# Fitting a minibinder to a strand of an Erysipelothrix thioesterase

The surface this binder covers is an exposed β-strand of a thioesterase from Erysipelothrix sp., together with nearby loops, strands and helices. The binder, 89 residues long, pairs its third strand with the target's strand through backbone hydrogen bonds and lays its first helix alongside. All structures and outcomes here are computed, not measured in an experiment.

Target sequence: MNKAPLHSEFSAKKTVTHKDLASVYGSGKADVFSTPAMISFMEGTCNDWFSQYLDEGYISVGAAIHIRHLRPTPEGMEVTCIAKYVGMEDNLHKFETRVYDETQLIGDGYQLRGVVHKQKFEHTTKEKLEHRDY

Starting binder sequence: MKSREEIDEIAERYFRKLRRAESPEEVAELLREFKREFEDDPGARVEVDAGPDGVEIFVEALIDGELYQVYAFVGSSLDMREVKRLLEQ

Folding the sequences together gives this model.
């Protein structure tokens, strides 16, 4: 079931929007690209690419991530995530990522993604609604 | 004061330990140990948390006049409410 080519490099681009800012997100007071938004961009980049290699009915989900955020980026600037599929670790799929703004490297790290059956995963998650502690 | 390389080594070491932890007690102890790695470093702000889906570790430090941040999350099927209880009183 390892259909994804080992050591493939791929990328995605986006523009830093108002809702991506730390001051709007609530993670800080500065009007700069927030760390949570950068992490979302890293995960989305890998998720979108990896999905094309999964069997019908299956998705990947983030299981672990370890990143650095190195430099601030203003609203309106384009950011690029460059990612590499590096194989399996502990039955999870490992991806390395680097994020650049228009001037420099702004963050990097890696993530581990698990492959799950979508409907089964969502059903198990929704069972929490029937067992909420109140 | 810790360098970027030293912060990275500590964060990676605890990230890997947390991925292998087998009990809420072990997770809570690892999170407390992570904080202790930085207790004599006035330039570092360290945060740990246990949420419903796993645990987070975070370090922020001013190094050479620039803000440096390291973040990790480890998903866990362990009882995260017990981890949070052990971290709190």
């Amino acid at each position: 079931m390892n259909k994804a080519p080992l050591h493939s490099e791929f990328s995605a681009k986006k523009t830093v929007t108002h809702k991506d800012l730390a001051s709007v997100y609530g993670s800080g007071k500065a009007d700069v690209f927030s760390t949570p938004a950068m992490i979302s961009f890293m995960e989305g980049t890998c998720n979108d690419w990896f999905s094309q290699y999964l069997d019908e009915g299956y998705i990947s989900v983030g299981a672990a991530i370890h990143i650095r955020h190195l430099r601030p980026t203003p609203e309106g600037m384009e950011v690029t995530c460059i990612a590499k599929y590096v194989g399996m670790e502990d039955n999870l799929h490992k991806f390395e990522t680097r994020v650049y703004d228009e001037t420099q490297l702004i963050g990097d790290g890696y993530q581990l993604r698990g492959v799950v059956h979508k409907q089964k995963f969502e059903h198990t998650t929704k069972e929490k609604l029937e067992h909420r502690d109140y | 004061m810790k360098s970027r390389e030293e912060i990275d080594e500590i964060a990676e070491r605890y990230f890997r330990k947390l991925r292998r932890a087998e009990s809420p007690e072990e997770v809570a102890e690892l999170l407390r140990e992570f904080k202790r790695e930085f207790e004599d470093d006035p330039g570092a702000r360290v945060e740990v948390d246990a949420g419903p889906d796993g645990v987070e570790i975070f370090v922020e430090a001013l190094i050479d006049g620039e803000l440096y941040q390291v973040y990790a999350f480890v998903g866990s099927s362990l009882d995260m409410r017990e981890v949070k209880r052990l971290l709190e009183q």

Each design is made from the current lead, the best so far, and compared with it. The starting binder is the first lead.

## Arginine 16 to histidine and leucine 67 to histidine

Is the binder likely to gain or lose affinity with histidine replacing both Arg16 in its first helix and Leu67 in its third strand?

Likely neither; predicted affinity holds, and the lead stays. Arg16 forms a salt bridge with the target's Glu89 but also sits near the like charge of its Lys94. His16 only grazes Glu89 and Tyr110, so losing an attraction and a repulsion together may even out. Position 67 hardly reaches the target's His69 and Leu70 with either side chain. The binder's Glu12 also stops packing on Tyr110.

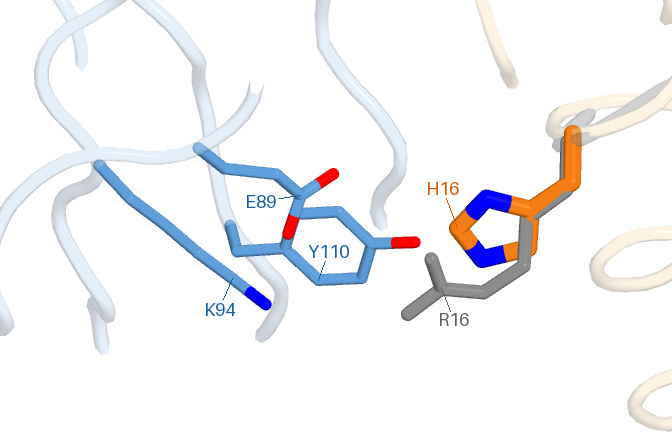
Arginine 16 to histidine beside Glu89, Lys94 and Tyr110, with the old side chain gray, the new one orange and the target's residues blue. These views use one predicted model apiece and draw its polar contacts as dashes; some don't hold up in repeat predictions, and the text doesn't count them.

## Arginine 4 to lysine and arginine 19 to glutamine

With lysine for Arg4 and glutamine for Arg19, both in the first helix, does the binder model as weaker, as a colleague thinks, or at least as strong?

It is predicted to be weaker and is set aside. Lys4, like Arg4, puts a positive charge near the target's Arg71. Arg19 bridges to the target's Glu89 and Asp90 and rests on Leu112, whereas neutral Gln19 only brushes Glu89 and Leu112. The lost salt bridges are the likelier cause, though this design cannot separate the two changes.

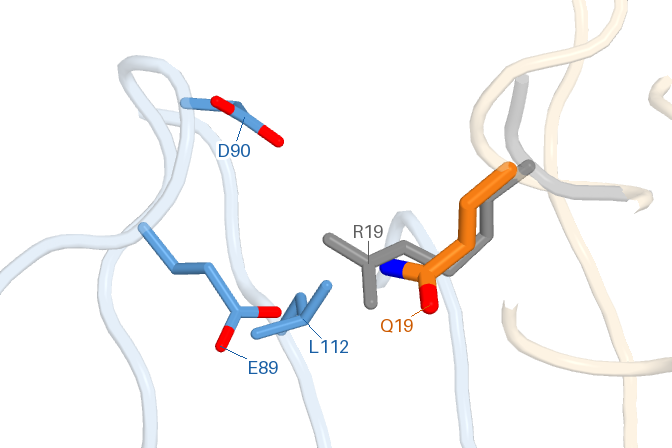
Arginine 19 to glutamine, with the target's Glu89, Asp90 and Leu112.

## Tyrosine 68 to alanine

What is the predicted binding outcome of changing the binder's Tyr68, in the third strand, to alanine?

A large reduction, so the lead stays. Tyr68 hydrogen-bonds to the target's Arg68 and lies against both Arg68 and Leu70. Alanine keeps no consistent contact, and its methyl group is presumably too small to cover this patch.

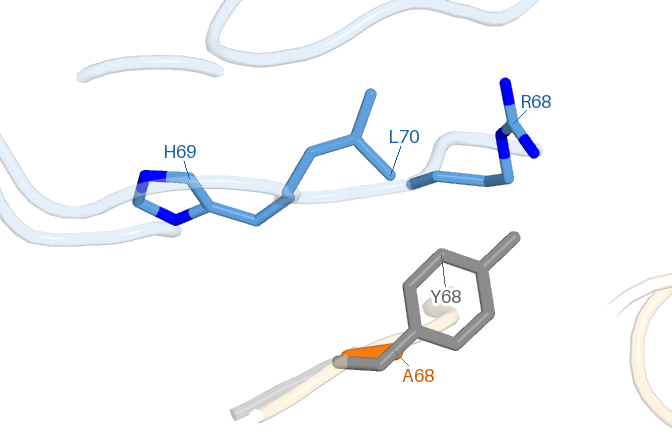
Tyrosine 68 to alanine, with the target's Arg68, His69 and Leu70.

## Glutamine 69 to tyrosine

Would you agree or disagree that changing the third strand's Gln69 to tyrosine gives a better predicted binder?

Disagree; it models as about equal and is not kept. Glutamine's hydrogen bond to the target's Thr35 gives way to tyrosine packing on His69, while the backbone bond to His69 persists. One side-chain contact may compensate for the other.

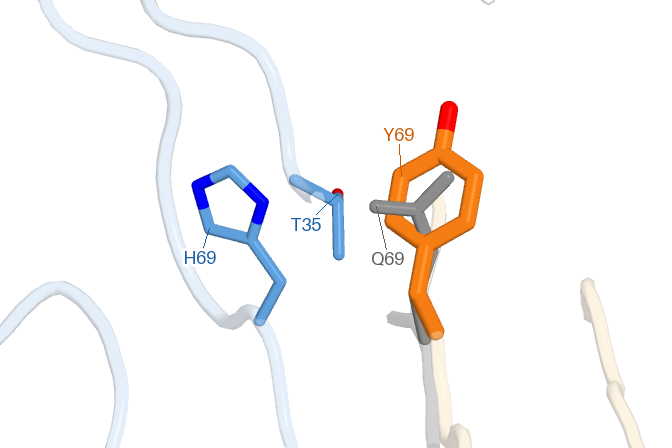
Glutamine 69 to tyrosine, with the target's Thr35 and His69.

## Alanine 72 to tryptophan

In which direction does predicted affinity move when the binder's Ala72, in the third strand, becomes tryptophan?

Steeply downward, and the change is dropped. Both residues pack against the target's His66, so the contacts do not explain the fall. The large indole ring may be hard to fit where the binder's helix and strand both meet that histidine.

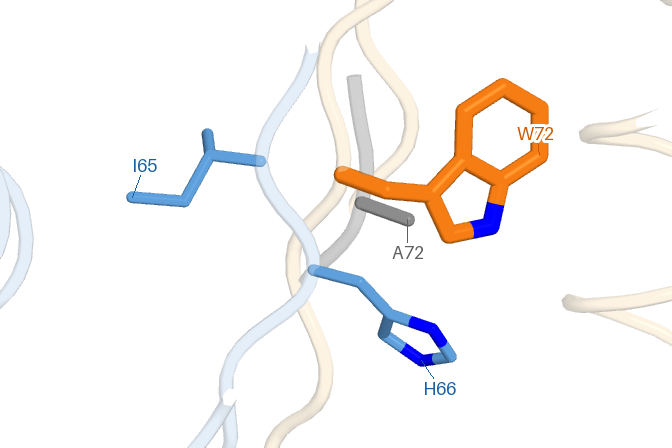
Alanine 72 to tryptophan, with the target's Ile65 and His66.

## Alanine 11 to lysine

Is affinity likely to be gained or lost when Ala11, in the binder's first helix, becomes lysine?

Likely lost, by a wide margin, so the lead is unchanged. Alanine just reaches the target's His66, while lysine packs on it and hydrogen-bonds to the backbone of Ile67. The binder's Val70 gains contact with the target's Arg68, and Arg16 loses its contacts with Glu89 and Lys94. These shifts do not account for so large a drop. Lodging a long, charged side chain in a tight space may cost more than its contacts return.

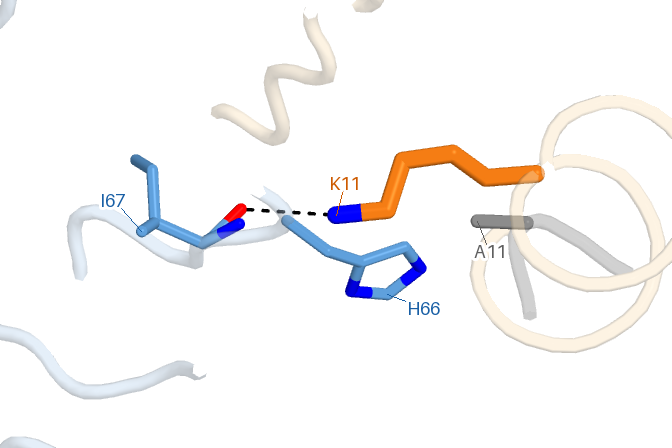
Alanine 11 to lysine, with the target's His66 and Ile67.

## Tyrosine 71 to glutamate and alanine 72 to lysine

My colleague expects poorer binding with glutamate for Tyr71 and lysine for Ala72 in the third strand; does the prediction agree or differ?

It agrees: predicted binding is far poorer, and neither change is kept. In the lead, Tyr71 lies on the target's Ile39, Ile65 and Ile67 and shares a backbone hydrogen bond with Ile67, while Ala72 rests on His66. The variant cannot be placed reliably on the target, so its contacts are unknown. A carboxylate would suit those isoleucines poorly and lysine could crowd His66, so either change may be responsible.

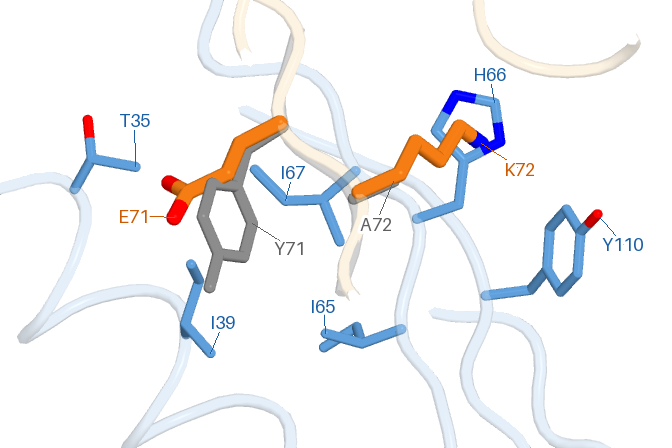
Tyrosine 71 to glutamate and alanine 72 to lysine, laid onto the earlier design's pose, with the target's Thr35, Ile39, Ile65, His66, Ile67 and Tyr110.

## Arginine 16 to leucine

What happens to predicted binding when the first helix's Arg16 becomes leucine?

There is no meaningful shift, and the lead stays. Leucine makes no lasting contact with the target, giving up both the salt bridge to Glu89 and the repulsion from Lys94. The binder's Glu12 again loses its packing on Tyr110. Together with the histidine design, this suggests that Arg16 contributes little on balance.

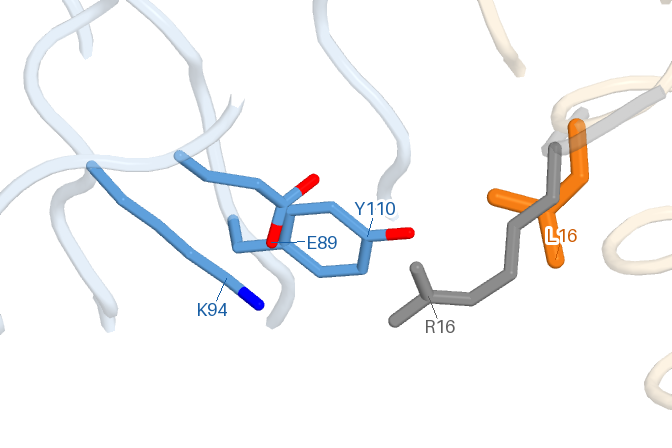
Arginine 16 to leucine, with the target's Glu89, Lys94 and Tyr110.

## Tyrosine 68 to phenylalanine

Do you agree or disagree that phenylalanine in place of the third strand's Tyr68 improves modelled binding?

Agree; it is predicted to bind better and becomes the current lead. The ring still covers the target's Arg68 and Leu70, without the hydrogen bond to Arg68. The binder's Asp8 trades its salt bridge with Arg68 for a hydrogen bond to His66. Set beside the alanine result, this suggests that the ring's packing is what matters and the hydroxyl is dispensable.

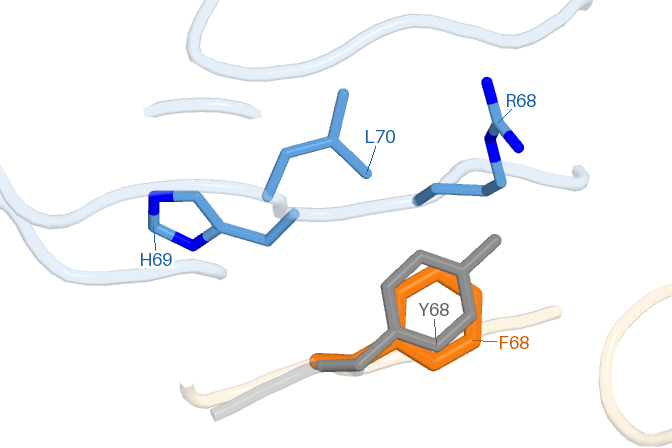
Tyrosine 68 to phenylalanine, with the target's Arg68, His69 and Leu70.

## Phenylalanine 73 to tryptophan

Which way does predicted affinity shift when the binder's Phe73, in the third strand, becomes tryptophan?

Upward, and this design takes over as the current lead. Phe73 holds the target through a backbone hydrogen bond to Ile65. Trp73 keeps that bond and adds packing on Ala63 and Ala64, whose small side chains plausibly leave room for a broad ring. The gain comes despite the loss of a salt bridge between the binder's Arg20 and the target's Asp90.

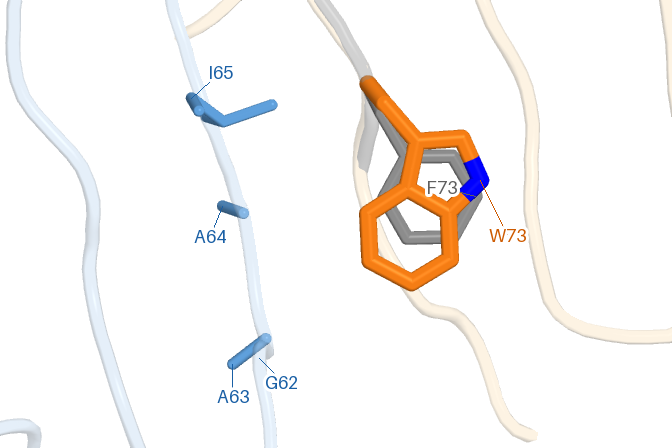
Phenylalanine 73 to tryptophan, with the target's Gly62, Ala63, Ala64 and Ile65.

## Glutamate 12 to aspartate and glutamate 66 to methionine

Is the binder likely to gain or lose affinity with aspartate for Glu12 in its first helix and methionine for Glu66 in its third strand?

It is likely to lose affinity, so the lead stands. The shorter Asp12 keeps hydrogen bonds to the target's His66 and Tyr110, but packs only on His66 where glutamate packs on both. Met66 replaces a salt bridge to the target's Arg71 with packing on Arg71 and Pro72. The binder's Asp8 also loses its bond to His66, and Arg16 its contacts with Glu89 and Lys94. Either change could be the costly one.

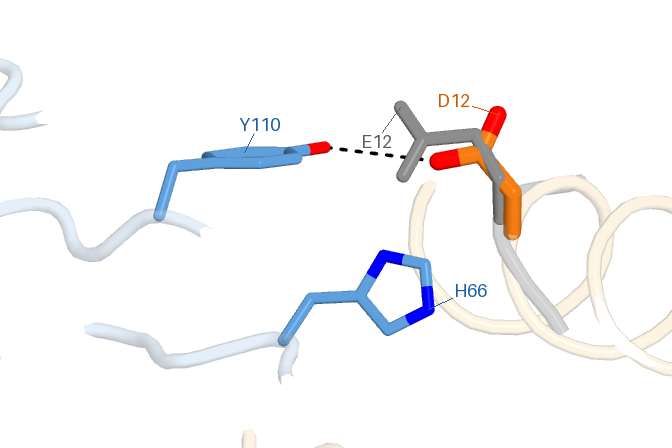
Glutamate 12 to aspartate, with the target's His66 and Tyr110.

## Arginine 19 to glutamine

Does changing only the first helix's Arg19 to glutamine weaken predicted binding, as a colleague supposes, or does binding hold or improve?

Predicted binding weakens, and arginine stays. The salt bridges to the target's Glu89 and Asp90 and the packing on Leu112 give way to faint contact with Ala64 and Leu112. The binder's Asp8 loses its bond to His66 too. With the change now isolated, the inference is firmer that this acidic pair favors a long, positive partner.

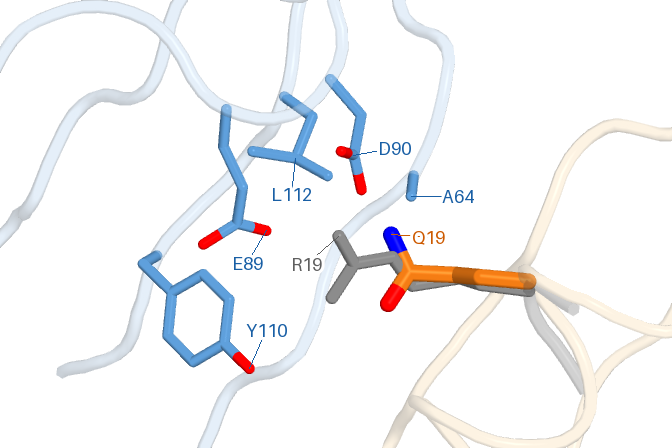
Arginine 19 to glutamine, with the target's Ala64, Glu89, Asp90, Tyr110 and Leu112.

## Glutamate 66 to phenylalanine

What is the computed effect on binding of changing the third strand's Glu66 to phenylalanine?

A reduction, so the change is not carried forward. The ring packs on the target's Arg71 but cannot form glutamate's salt bridge with it. The binder also loses the bond from Asp8 to His66 and the bridge from Arg16 to Glu89. In line with the methionine design, Arg71 appears better served by an opposite charge than by nonpolar contact.

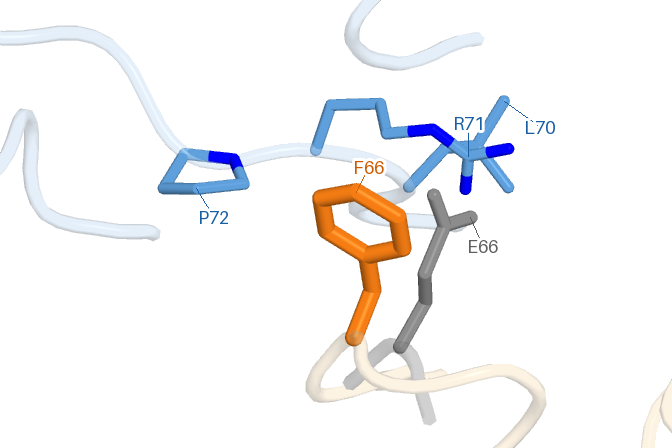
Glutamate 66 to phenylalanine, with the target's Leu70, Arg71 and Pro72.

## Glutamine 69 to glutamate and alanine 72 to valine

Would you accept or dispute the claim that glutamate for Gln69 and valine for Ala72, both in the third strand, make a better predicted binder?

Accept it; modelled binding improves, and both changes enter the current lead. Glu69 keeps the hydrogen bond to the target's Thr35 and the backbone bond to His69, but loses a further bond that glutamine makes to His69 in the preceding lead. Val72 packs on His66, as alanine does. These contacts show no clear source for the gain. Valine favors strands and may fill the space snugly without tryptophan's bulk, but neither change can be credited alone.

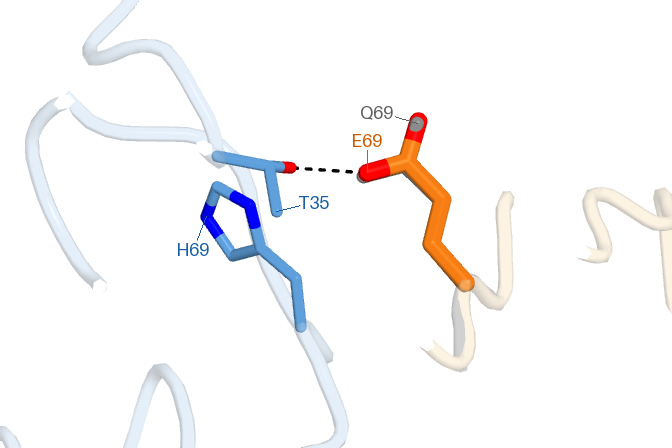
Glutamine 69 to glutamate, with the target's Thr35 and His69.

## Aspartate 8 to tyrosine and tyrosine 71 to asparagine

In which direction is affinity expected to move with tyrosine for Asp8 in the first helix and asparagine for Tyr71 in the third strand?

Sharply downward in the prediction, and both changes are dropped. Asp8 hydrogen-bonds to the target's His66 and packs on Arg68. Tyr8 has a backbone-mediated bond to His66 and spreads over His66, Ile67 and Arg68. Asn71 keeps the backbone bond to Ile67 and still touches Ile39 and Ile67, but loses Ile65. A small polar amide probably covers these isoleucines poorly, though Tyr8 could also be crowding the interface.

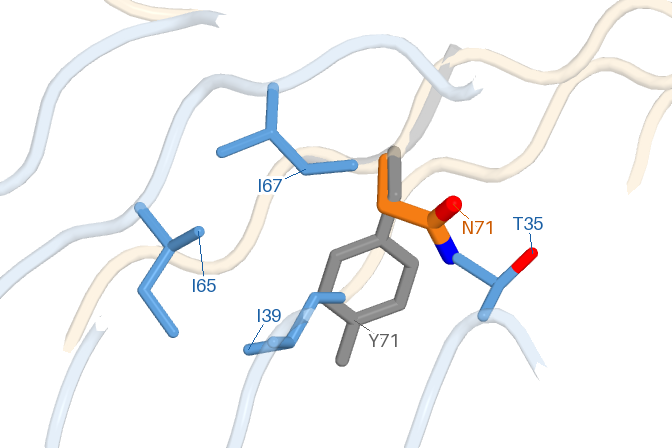
Tyrosine 71 to asparagine, with the target's Thr35, Ile39, Ile65 and Ile67.

## Valine 74 to leucine

Is the binder likely to gain or lose affinity when Val74, in its third strand, becomes leucine?

It likely loses affinity, and valine is retained. Both side chains only skim the target's Ala63 and Ala64, so the differences lie elsewhere. The binder's Phe15 and Tyr71 stop packing on Ile65 and its Arg19 leaves Leu112, while its Arg81 gains contact with the target's Tyr134. Leucine may shift how the binder sits, loosening more central contacts.

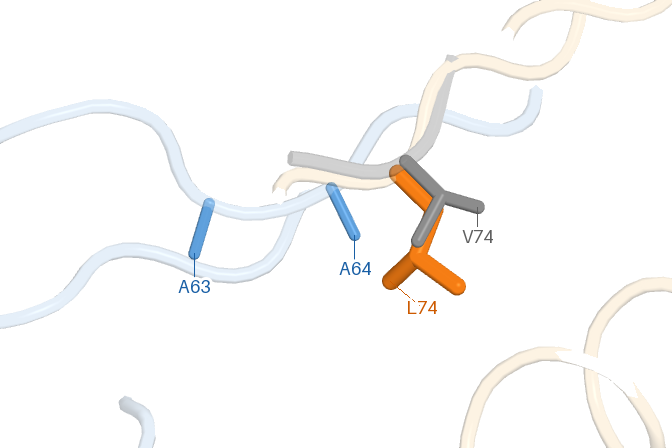
Valine 74 to leucine, with the target's Ala63 and Ala64.

## Glutamate 69 to threonine

Is threonine in place of the third strand's Glu69 predicted to bind more poorly, as a colleague thinks, or at least as well?

Predicted binding is comparable, so the lead keeps glutamate. Threonine loses the hydrogen bond to the target's Thr35 but preserves the backbone bond to His69. As the tyrosine design also suggests, the bond to Thr35 seems optional.

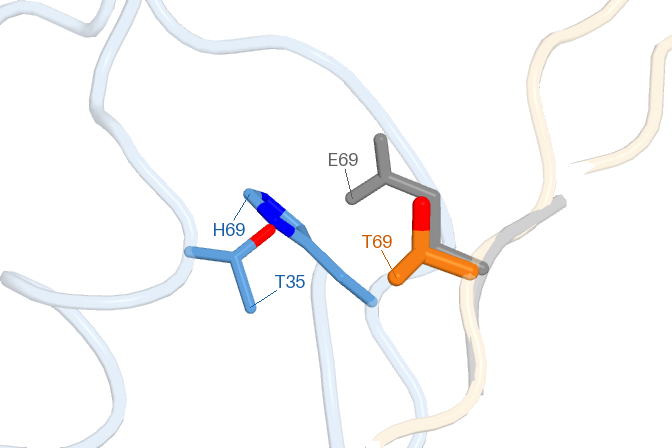
Glutamate 69 to threonine, with the target's Thr35 and His69.

## The resulting binder

The best design carries four changes, all in the third strand: tyrosine 68 to phenylalanine, glutamine 69 to glutamate, alanine 72 to valine and phenylalanine 73 to tryptophan. It is predicted to bind far better than the starting binder, and its interface is modelled with confidence.

Final binder sequence: MKSREEIDEIAERYFRKLRRAESPEEVAELLREFKREFEDDPGARVEVDAGPDGVEIFVEALIDGELFEVYVWVGSSLDMREVKRLLEQ

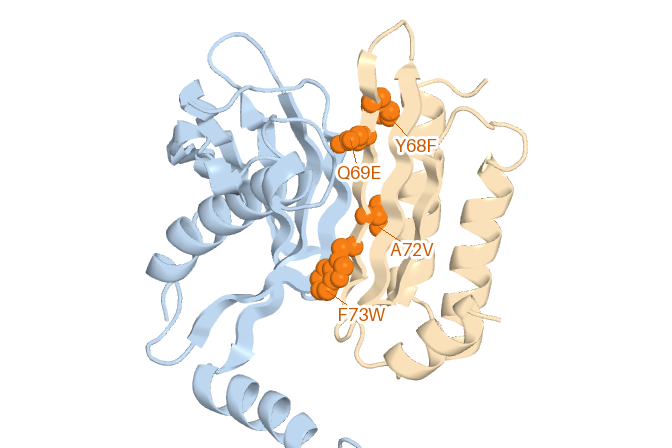
The whole final complex, with the target pale blue, the binder pale orange and the side chains that differ from the start as orange spheres.

## What does this target want from a binder?

The predictions favor a paired strand dressed with well-placed aromatic rings. Binder positions 69, 71, 73 and 75 make backbone bonds to the target's His69, Ile67, Ile65 and Ala63. Phenylalanine at 68 covers the target's Arg68 and Leu70, and tryptophan at 73 covers Ala63 and Ala64. Tyrosine at 71 appears to suit the isoleucine patch, although it is only ever replaced alongside another change. From the helix, Glu12 and Phe15 meet the target's His66 and Tyr110, though neither is tested alone.

Among the charges, the predictions favor arginine at binder position 19 facing Glu89 and Asp90, and glutamate at 66 facing Arg71. Positions 16 and 69 tolerate quite different side chains. Near the target's His66, compact residues fare best: alanine at binder position 11 and alanine or valine at 72. The models argue against long or bulky residues at those two sites, removing the ring at 68, neutralizing 19 or 66, and enlarging Val74 to leucine.